Side-chain swaps in a nanobody against acylphosphatase

The target is acylphosphatase from Tremellales.

Target sequence: MRSTICKMAQDIIQFKVSGAVQGVNFRYHTQKEAQKLGLRGHCYNHSDSSVQGVAAGSSEKVEQFRKWLEKGPSSAEVHNVELIKELRNASEADVEKAVGTSSGFEVRR

Starting nanobody, numbered sequentially along the chain: QLQLVESGGGLVQAGGSMRLSCAASRNITKMEIGWHRQAPGKQRELVAKISGKMVTYADSVKGRFTISRDNTKNTVYLQMNSLKVEDTAVYYCAAQRTYSSPDYWGQGTQVTVSS

Folding the sequences together gives this model.
């Protein structure tokens, strides 16, 4: 009953993590955390030495993911996390535009 | 009561840089701190905010302004690069609990960008 009536709202964030975050398996650990939280999206190394990406999922899980990004894996030193874009209660169309049709979280080159 | 004191404003040529500081009278580690600005005849607008390590910027300043925090000094900074005449405004530091309107405001510091 509840799951049939309550259509789960999706939140979308586009994020940029700055710090000592490349060359320390940051993308791999980000993928693992996102997968644990059931998030869709991707992350990649950017030429400005940051790790950037997009994540979509429930408001609660996206919030947990944002808090994780502030710490990152123990091998990294996160300086800050910028929310480049945030969309709350996104439609399925918005989600597909942001993260495509893939069901998981990808590491991109 | 929390007091916020801005400093670092003044006159700068377009294309120049300036750093604003916001010193807090108490520990602000758990608060969201933001810089707002108000140009003559305009509404006050959010420029940048920081909560923990999470930062957000207004579109008009992305890539030019950087907000940062030094928790050991209870101070938040706004580094402003590539300044434009349109950045001319009174800049205010504000503090709030997360997900609320600002509860505390500084007196403001004037930033004037000349062409």
């Amino acid at each position: 009953m509840r799951s049939t009536i309550c259509k789960m709202a999706q939140d979308i964030i586009q994020f940029k993590v700055s710090g000592a975050v490349q060359g320390v398996n940051f993308r791999y650990h980000t993928q693992k955390e996102a997968q644990k939280l059931g998030l869709r999206g991707h992350c990649y190394n950017h030429s400005d030495s940051s790790v950037q990406g997009v994540a979509a999922g429930s408001s609660e899980k996206v919030e947990q993911f944002r808090k994780w990004l502030e710490k990152g894996p123990s091998s990294a030193e996160v300086h800050n996390v910028e929310l480049i874009k945030e969309l709350r209660n996104a439609s399925e169309a918005d989600v597909e535009k942001a993260v495509g049709t893939s069901s998981g979280f990808e590491v991109r080159r | 009561q929390l007091q916020l004191v801005e400093s670092g404003g003044g006159l700068v040529q377009a294309g120049g840089s300036m750093r604003l500081s916001c010193a807090a009278s108490r520990n602000i580690t758990k608060m969201e701190i933001g810089w707002h600005r108000q140009a003559p005849g305009k509404q006050r607008e959010l420029v940048a905010k920081i909560s923990g390590k999470m930062v957000t910027y207004a579109d008009s300043v992305k890539g030019r302004f950087t907000i940062s925090r030094d928790n050991t000094k209870n101070t938040v900074y706004l580094q402003m690069n590539s300044l434009k005449v349109e950045d001319t405004a009174v800049y205010y530091c504000a503090a709030q609990r997360t997900y609320s309107s600002p509860d505390y405001w500084g007196q403001g510091t004037q930033v004037t960008v000349s062409s």

All structures and binding effects here come from computation rather than measurement.

1. Q: Binder V55, in CDR2, pairs its backbone with target V81 and L83 and rests against E82. Does V55→T improve complementarity at the interface? A: Yes, predicted binding improves, and this variant becomes the template for further swaps. T55 keeps the backbone pairing and adds a hydrogen bond to target N80. Threonine probably fits because it retains valine's strand-friendly branched shape while supplying a hydroxyl.

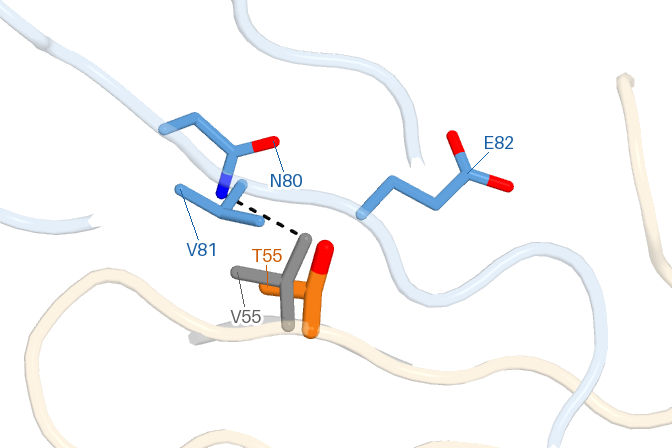
V55→T, with the old side chain gray, the new one orange, and target N80, V81 and E82 blue. Each close-up shows one of several predicted models, with close polar atoms joined by dashes; only those that persist from model to model count as bonds in the text.

2. Q: Binder G52 grazes target E70, while binder K53 lies against E70 and hydrogen-bonds with V78, N80 and V81. What happens to binding in the G52→Y + K53→M variant? A: It likely drops sharply. No reliable bound arrangement emerges. The loop may need glycine's flexibility or lysine's charge, but the two effects cannot be separated.

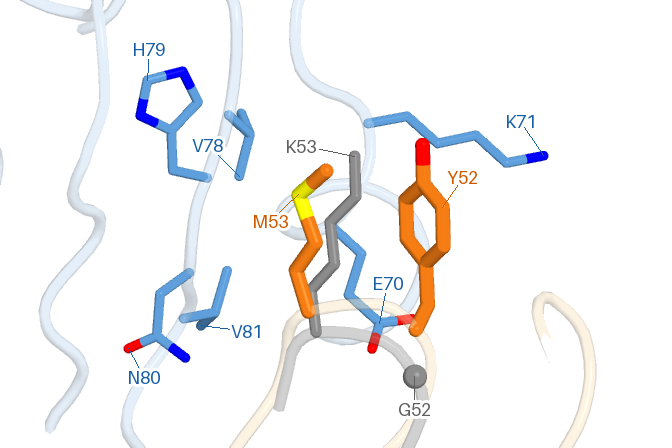
G52→Y + K53→M near target E70, V78, N80 and V81.

3. Q: Binder K49 has no lasting target contact, while binder M54 nestles among target R66, E70, V81 and L83. Should I expect K49→H + M54→N to leave binding intact, or change it? A: Expect a large change for the worse. The nanobody cannot be placed with confidence. Lost nonpolar packing between the target's helix and strand is one possible cause, though neither swap is tested alone.

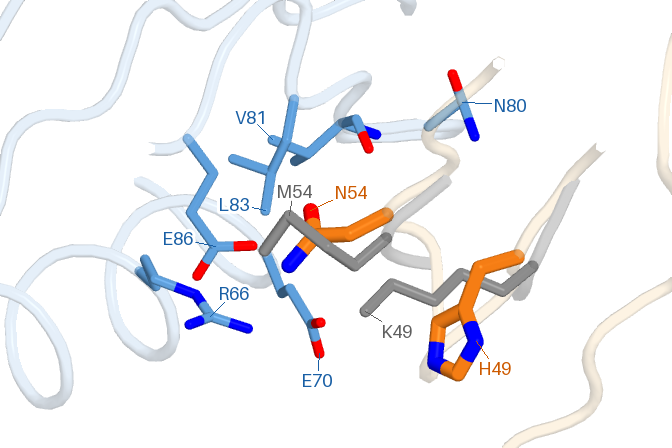
K49→H + M54→N overlaid on the template's pose, with target R66, E70, V81, L83 and E86.

4. Q: Binder T56 brushes target L83, and binder Y57 leans on target E82. Does T56→D + Y57→F improve the fit? A: No, predicted binding worsens greatly. The new contacts are too uncertain to read. An added negative charge near an acidic target strand, the loss of tyrosine's hydroxyl, or both could be responsible.

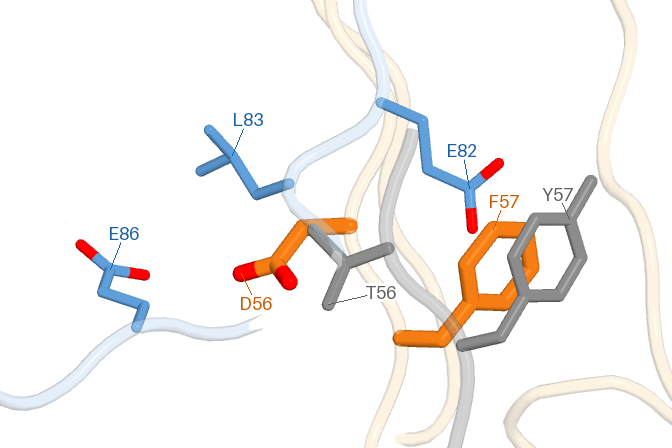
T56→D + Y57→F beside target E82, L83 and E86.

5. Q: Binder T55 hydrogen-bonds to target N80 and pairs with the backbone of V81 and L83. What happens to binding with T55→W? A: It likely falls steeply, and no convincing complex forms in the prediction. Tryptophan lacks the hydroxyl, and its bulk probably keeps the two backbones from lining up.

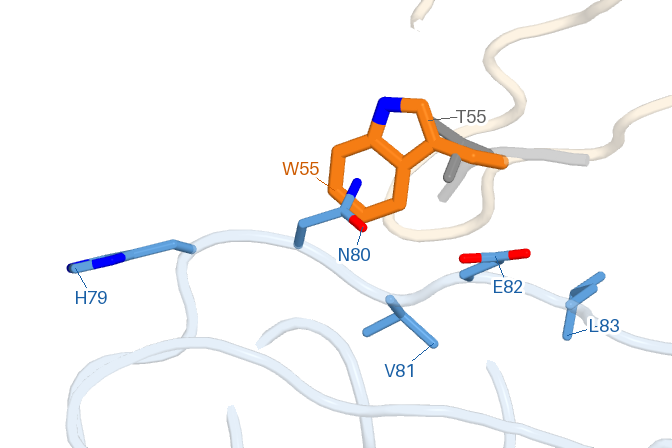
T55→W overlaid on the template's pose, along target H79 through L83.

6. Q: Binder Y99, in CDR3, hydrogen-bonds to target E63, R66 and R88 and lies against both arginines. Should I expect Y99→R to change binding? A: Expect it to stay about the same, so the template keeps Y99. R99 forms a salt bridge with target E63 but sits near the positive R66 and R88, where attraction and repulsion may cancel.

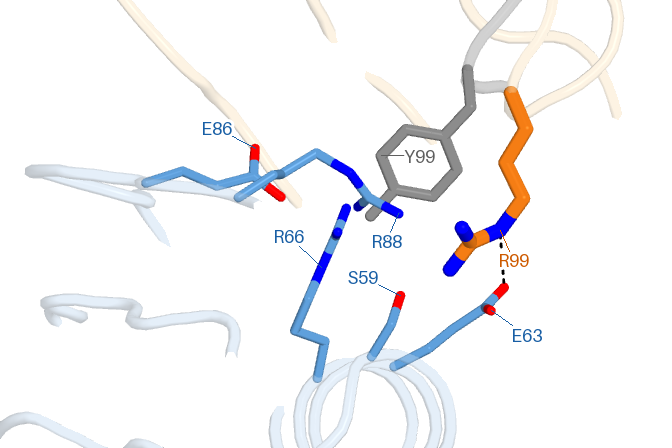
Y99→R among target E63, R66 and R88.

7. Q: Binder K53 meets target E70 and the strand around V81, while binder Y99 reaches target E63, R66 and R88. Does K53→N + Y99→M improve complementarity? A: No, modelled binding is far worse, with no dependable placement. Asparagine may be too short and neutral to replace lysine beside target E70, although the second swap could also contribute.

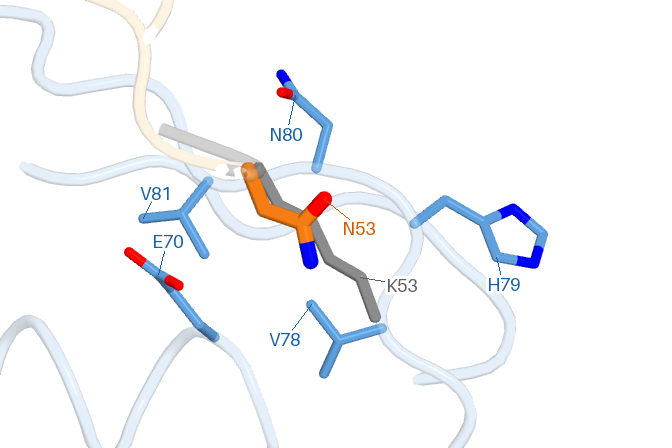
K53→N with target E70 and V78 through V81.

8. Q: Binder T55 bonds with target N80, V81 and L83, and binder Y57 rests on target E82. What happens to binding in the T55→A + Y57→D variant? A: It likely goes far down. The bound geometry is unresolved, but chemistry suggests two costs: alanine has no hydroxyl for target N80, and aspartate brings a like charge toward E82.

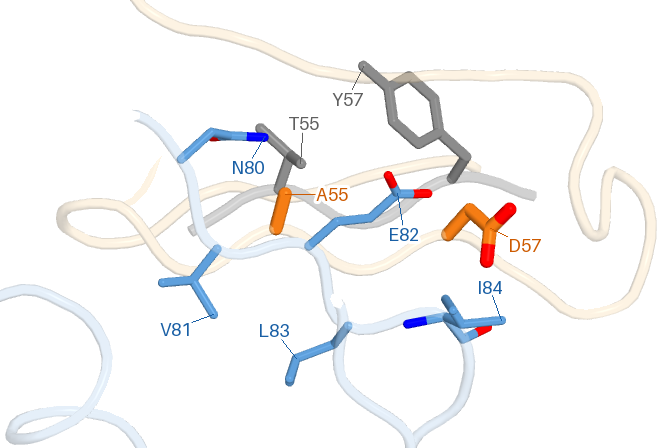
T55→A + Y57→D along target N80 through I84.

9. Q: Binder S51 only skims target E70. Should I expect S51→D to leave binding intact? A: No, expect it to become much worse. No trustworthy binding position is found. Repulsion from target E70 is a plausible reason, since charge can act even where direct contact is slight.

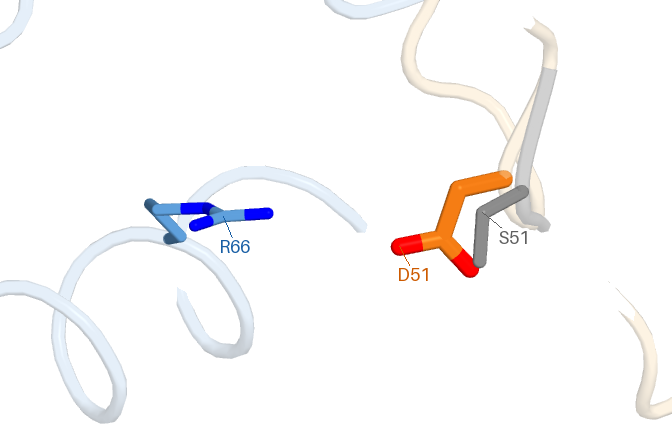
S51→D overlaid on the template's pose, with target R66.

10. Q: Binder K53 lies along target E70 and bonds with V78, N80 and V81. Does K53→W improve the fit? A: No, computed binding worsens. The nanobody docks differently, with W53 against target I12, I13, Q14, K85, L87 and A98, and its backbone bonded to K85 and D94. A large, neutral ring probably suits the original site less well than a flexible, positive chain.

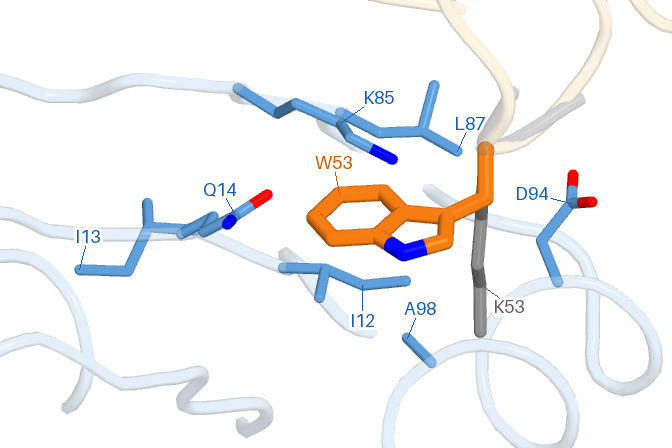
K53→W with the template superposed, showing target I12, Q14, K85, L87 and D94.

11. Q: Binder T29, in CDR1, makes no regular target contact, whereas binder Y99 engages target E63, R66 and R88. What happens to binding with T29→S + Y99→G? A: It likely stays put, and the template is unchanged. Neither new residue holds a contact with the target. Losing the tyrosine's interactions at so little cost suggests that they contribute little overall.

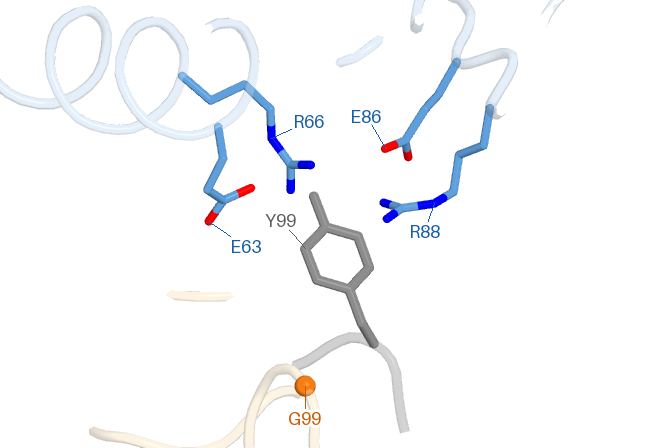
Y99→G near target E63, R66 and R88.

12. Q: Binder G52 lightly touches target E70, and binder Y57 sits against target E82. Should I expect G52→P + Y57→M to change binding? A: Yes, the prediction is much poorer and gives no clear docking arrangement. Proline may force an unsuitable backbone shape, and methionine may be a poor substitute for a flat ring. Either could explain the loss.

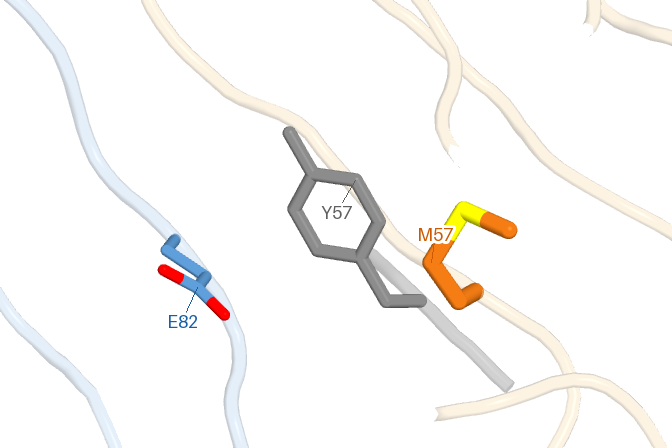
Y57→M beside target E82.

13. Q: Binder M54 sits among target R66, E70, V81 and L83, with binder Y57 against target E82. Does M54→H + Y57→R improve complementarity? A: No, predicted binding is far weaker. Arginine could in principle pair with target E82, but no credible complex supports that. Histidine may fit poorly between helix and strand, or the tyrosine ring may be missed.

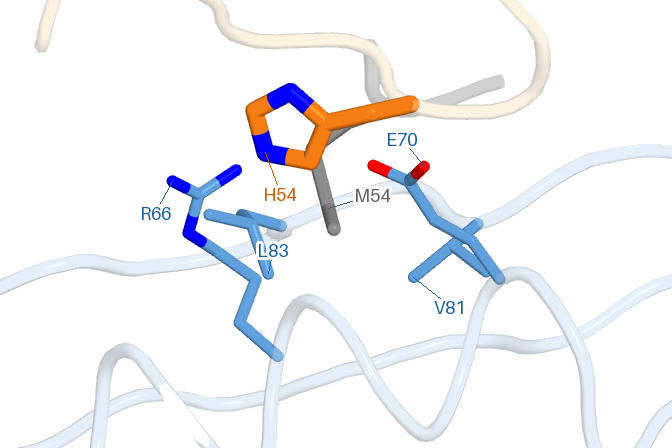
M54→H among target R66, E70, V81 and L83.

14. Q: Binder Y57 contacts target E82, and binder Y99 contacts target E63, R66 and R88. What happens to binding in the Y57→W + Y99→F variant? A: It likely plunges, leaving the nanobody's placement uncertain. Because binder position 99 tolerates other changes, suspicion falls on the larger ring at 57, though this pair cannot prove it.

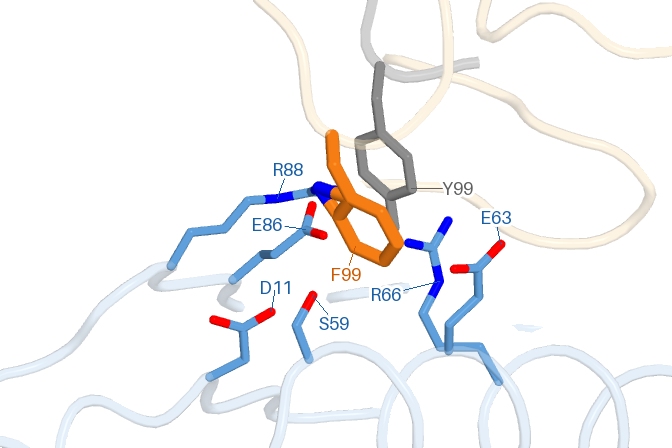
Y99→F near target E63, R66 and R88.

15. Q: Binder K53 engages target E70, V78, N80 and V81, and binder Y99 bonds with target E63, R66 and R88. Should I expect K53→Y + Y99→A to leave binding intact? A: No, expect a change for the worse. The nanobody shifts, bringing Y53 against target I12, K85 and A98, while A99 has no stable partner. The resemblance to K53→W suggests that aromatic rings at 53 disfavor the original site.

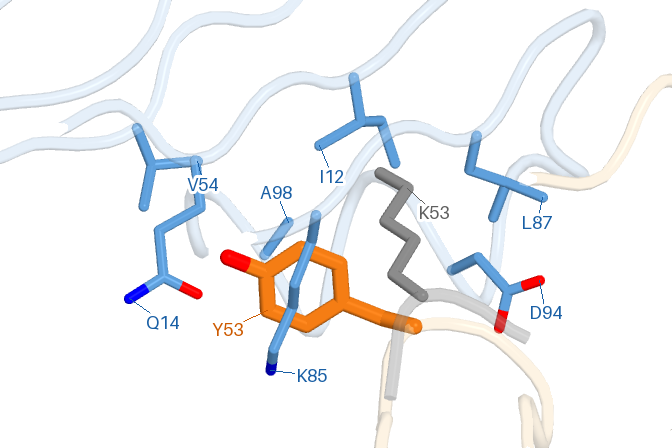
K53→Y with the template superposed, showing target I12, K85 and A98.

16. Q: Binder T55 offers its hydroxyl to target N80 and its backbone to V81 and L83. Does T55→D improve the fit? A: No, modelled binding worsens. D55 preserves those hydrogen bonds but places a negative charge near target E82. That repulsion, perhaps with aspartate's weaker preference for strands, probably explains the decline.

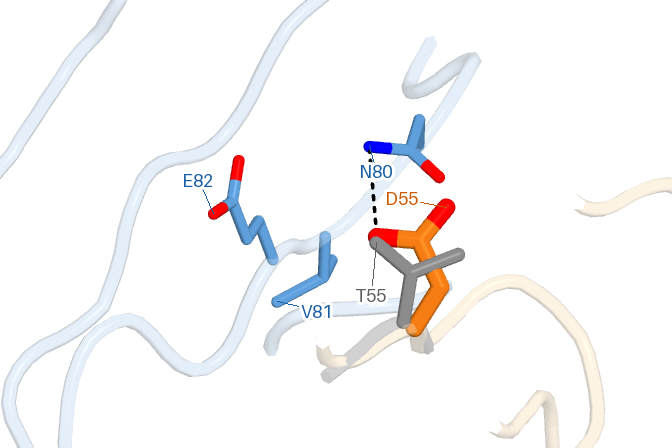
T55→D beside target N80, V81 and E82.

17. Q: Binder M54 presses against target R66, E70, V81 and L83, while binder S101, in CDR3, has no persistent contact. What happens to binding with M54→T + S101→K? A: It likely goes up, and both swaps enter the template. T54 still packs against target R66, V81 and L83 and gains hydrogen bonds to R66 and E70, while K101 finds no steady partner. Threonine may suit both the polar helix face and the nonpolar strand residues, but the added positive charge could also help.

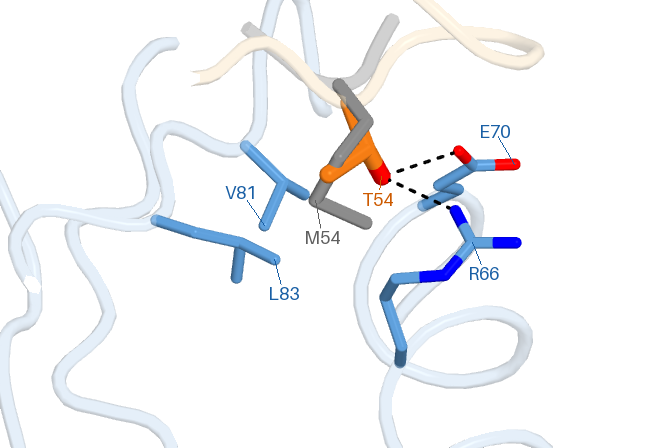
M54→T among target R66, E70, V81 and L83.

18. Q: Binder S51 now grazes target R66 and E70, and binder T56 grazes target L83 and E86. Should I expect S51→Q + T56→S to change binding? A: Yes, expect a change for the better, and both swaps are kept. S56 settles against target L83, while Q51 makes only glancing contact with target E63, R66 and E70. The smaller serine may allow a closer approach, but these modest changes do not clearly explain the gain or show which swap provides it.

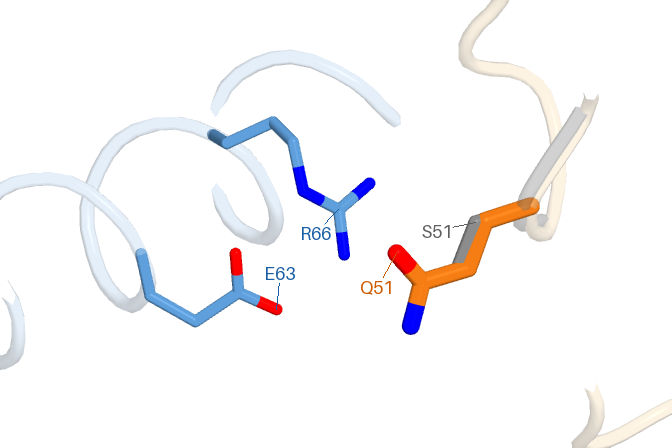
S51→Q near target E63 and R66.

The best design overall carries S51→Q + M54→T + V55→T + T56→S + S101→K. Its predicted binding is far better than that of the starting nanobody, with moderate confidence in the modelled interface.

Final sequence: QLQLVESGGGLVQAGGSMRLSCAASRNITKMEIGWHRQAPGKQRELVAKIQGKTTSYADSVKGRFTISRDNTKNTVYLQMNSLKVEDTAVYYCAAQRTYSKPDYWGQGTQVTVSS

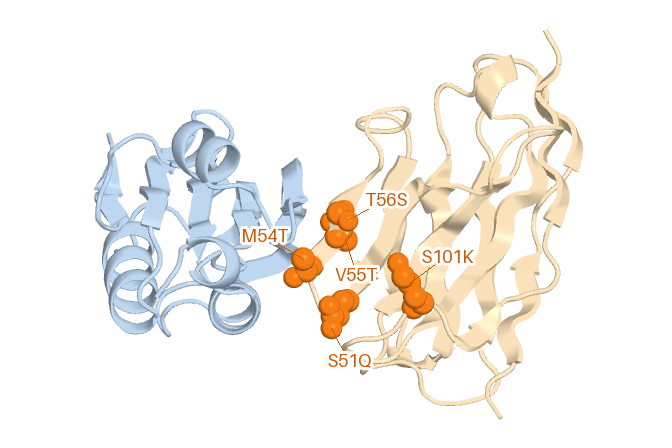
The whole final complex, with the target pale blue, the binder pale orange and the side chains that differ from the start as orange spheres.

The predictions favor a binder whose CDR2 runs along the target strand from V78 to I84 and reaches helix residues R66 and E70. Binder positions 53 to 57 carry the interface, with the backbones of 53 and 55 pairing to the strand. Alongside them, binder K49 forms a salt bridge with target E86, and framework K62 hydrogen-bonds to the backbone of target I84.

The favored binder side chains are lysine at 53, lying against target E70, and a small, neutral, hydroxyl-bearing threonine at 55 for target N80. On the less direct evidence of paired swaps, the predictions also favor threonine at 54 for both packing and hydrogen bonding, serine at 56 against target L83, neutral glutamine at 51, and keeping G52 and Y57. Binder position 99 appears to matter little.

They disfavor acidic side chains at binder positions 51 and 55, and possibly at 56 and 57, all of which lie near target glutamates. Large aromatic rings at 53 or 55 are also best avoided, since they shift or unsettle the predicted complex.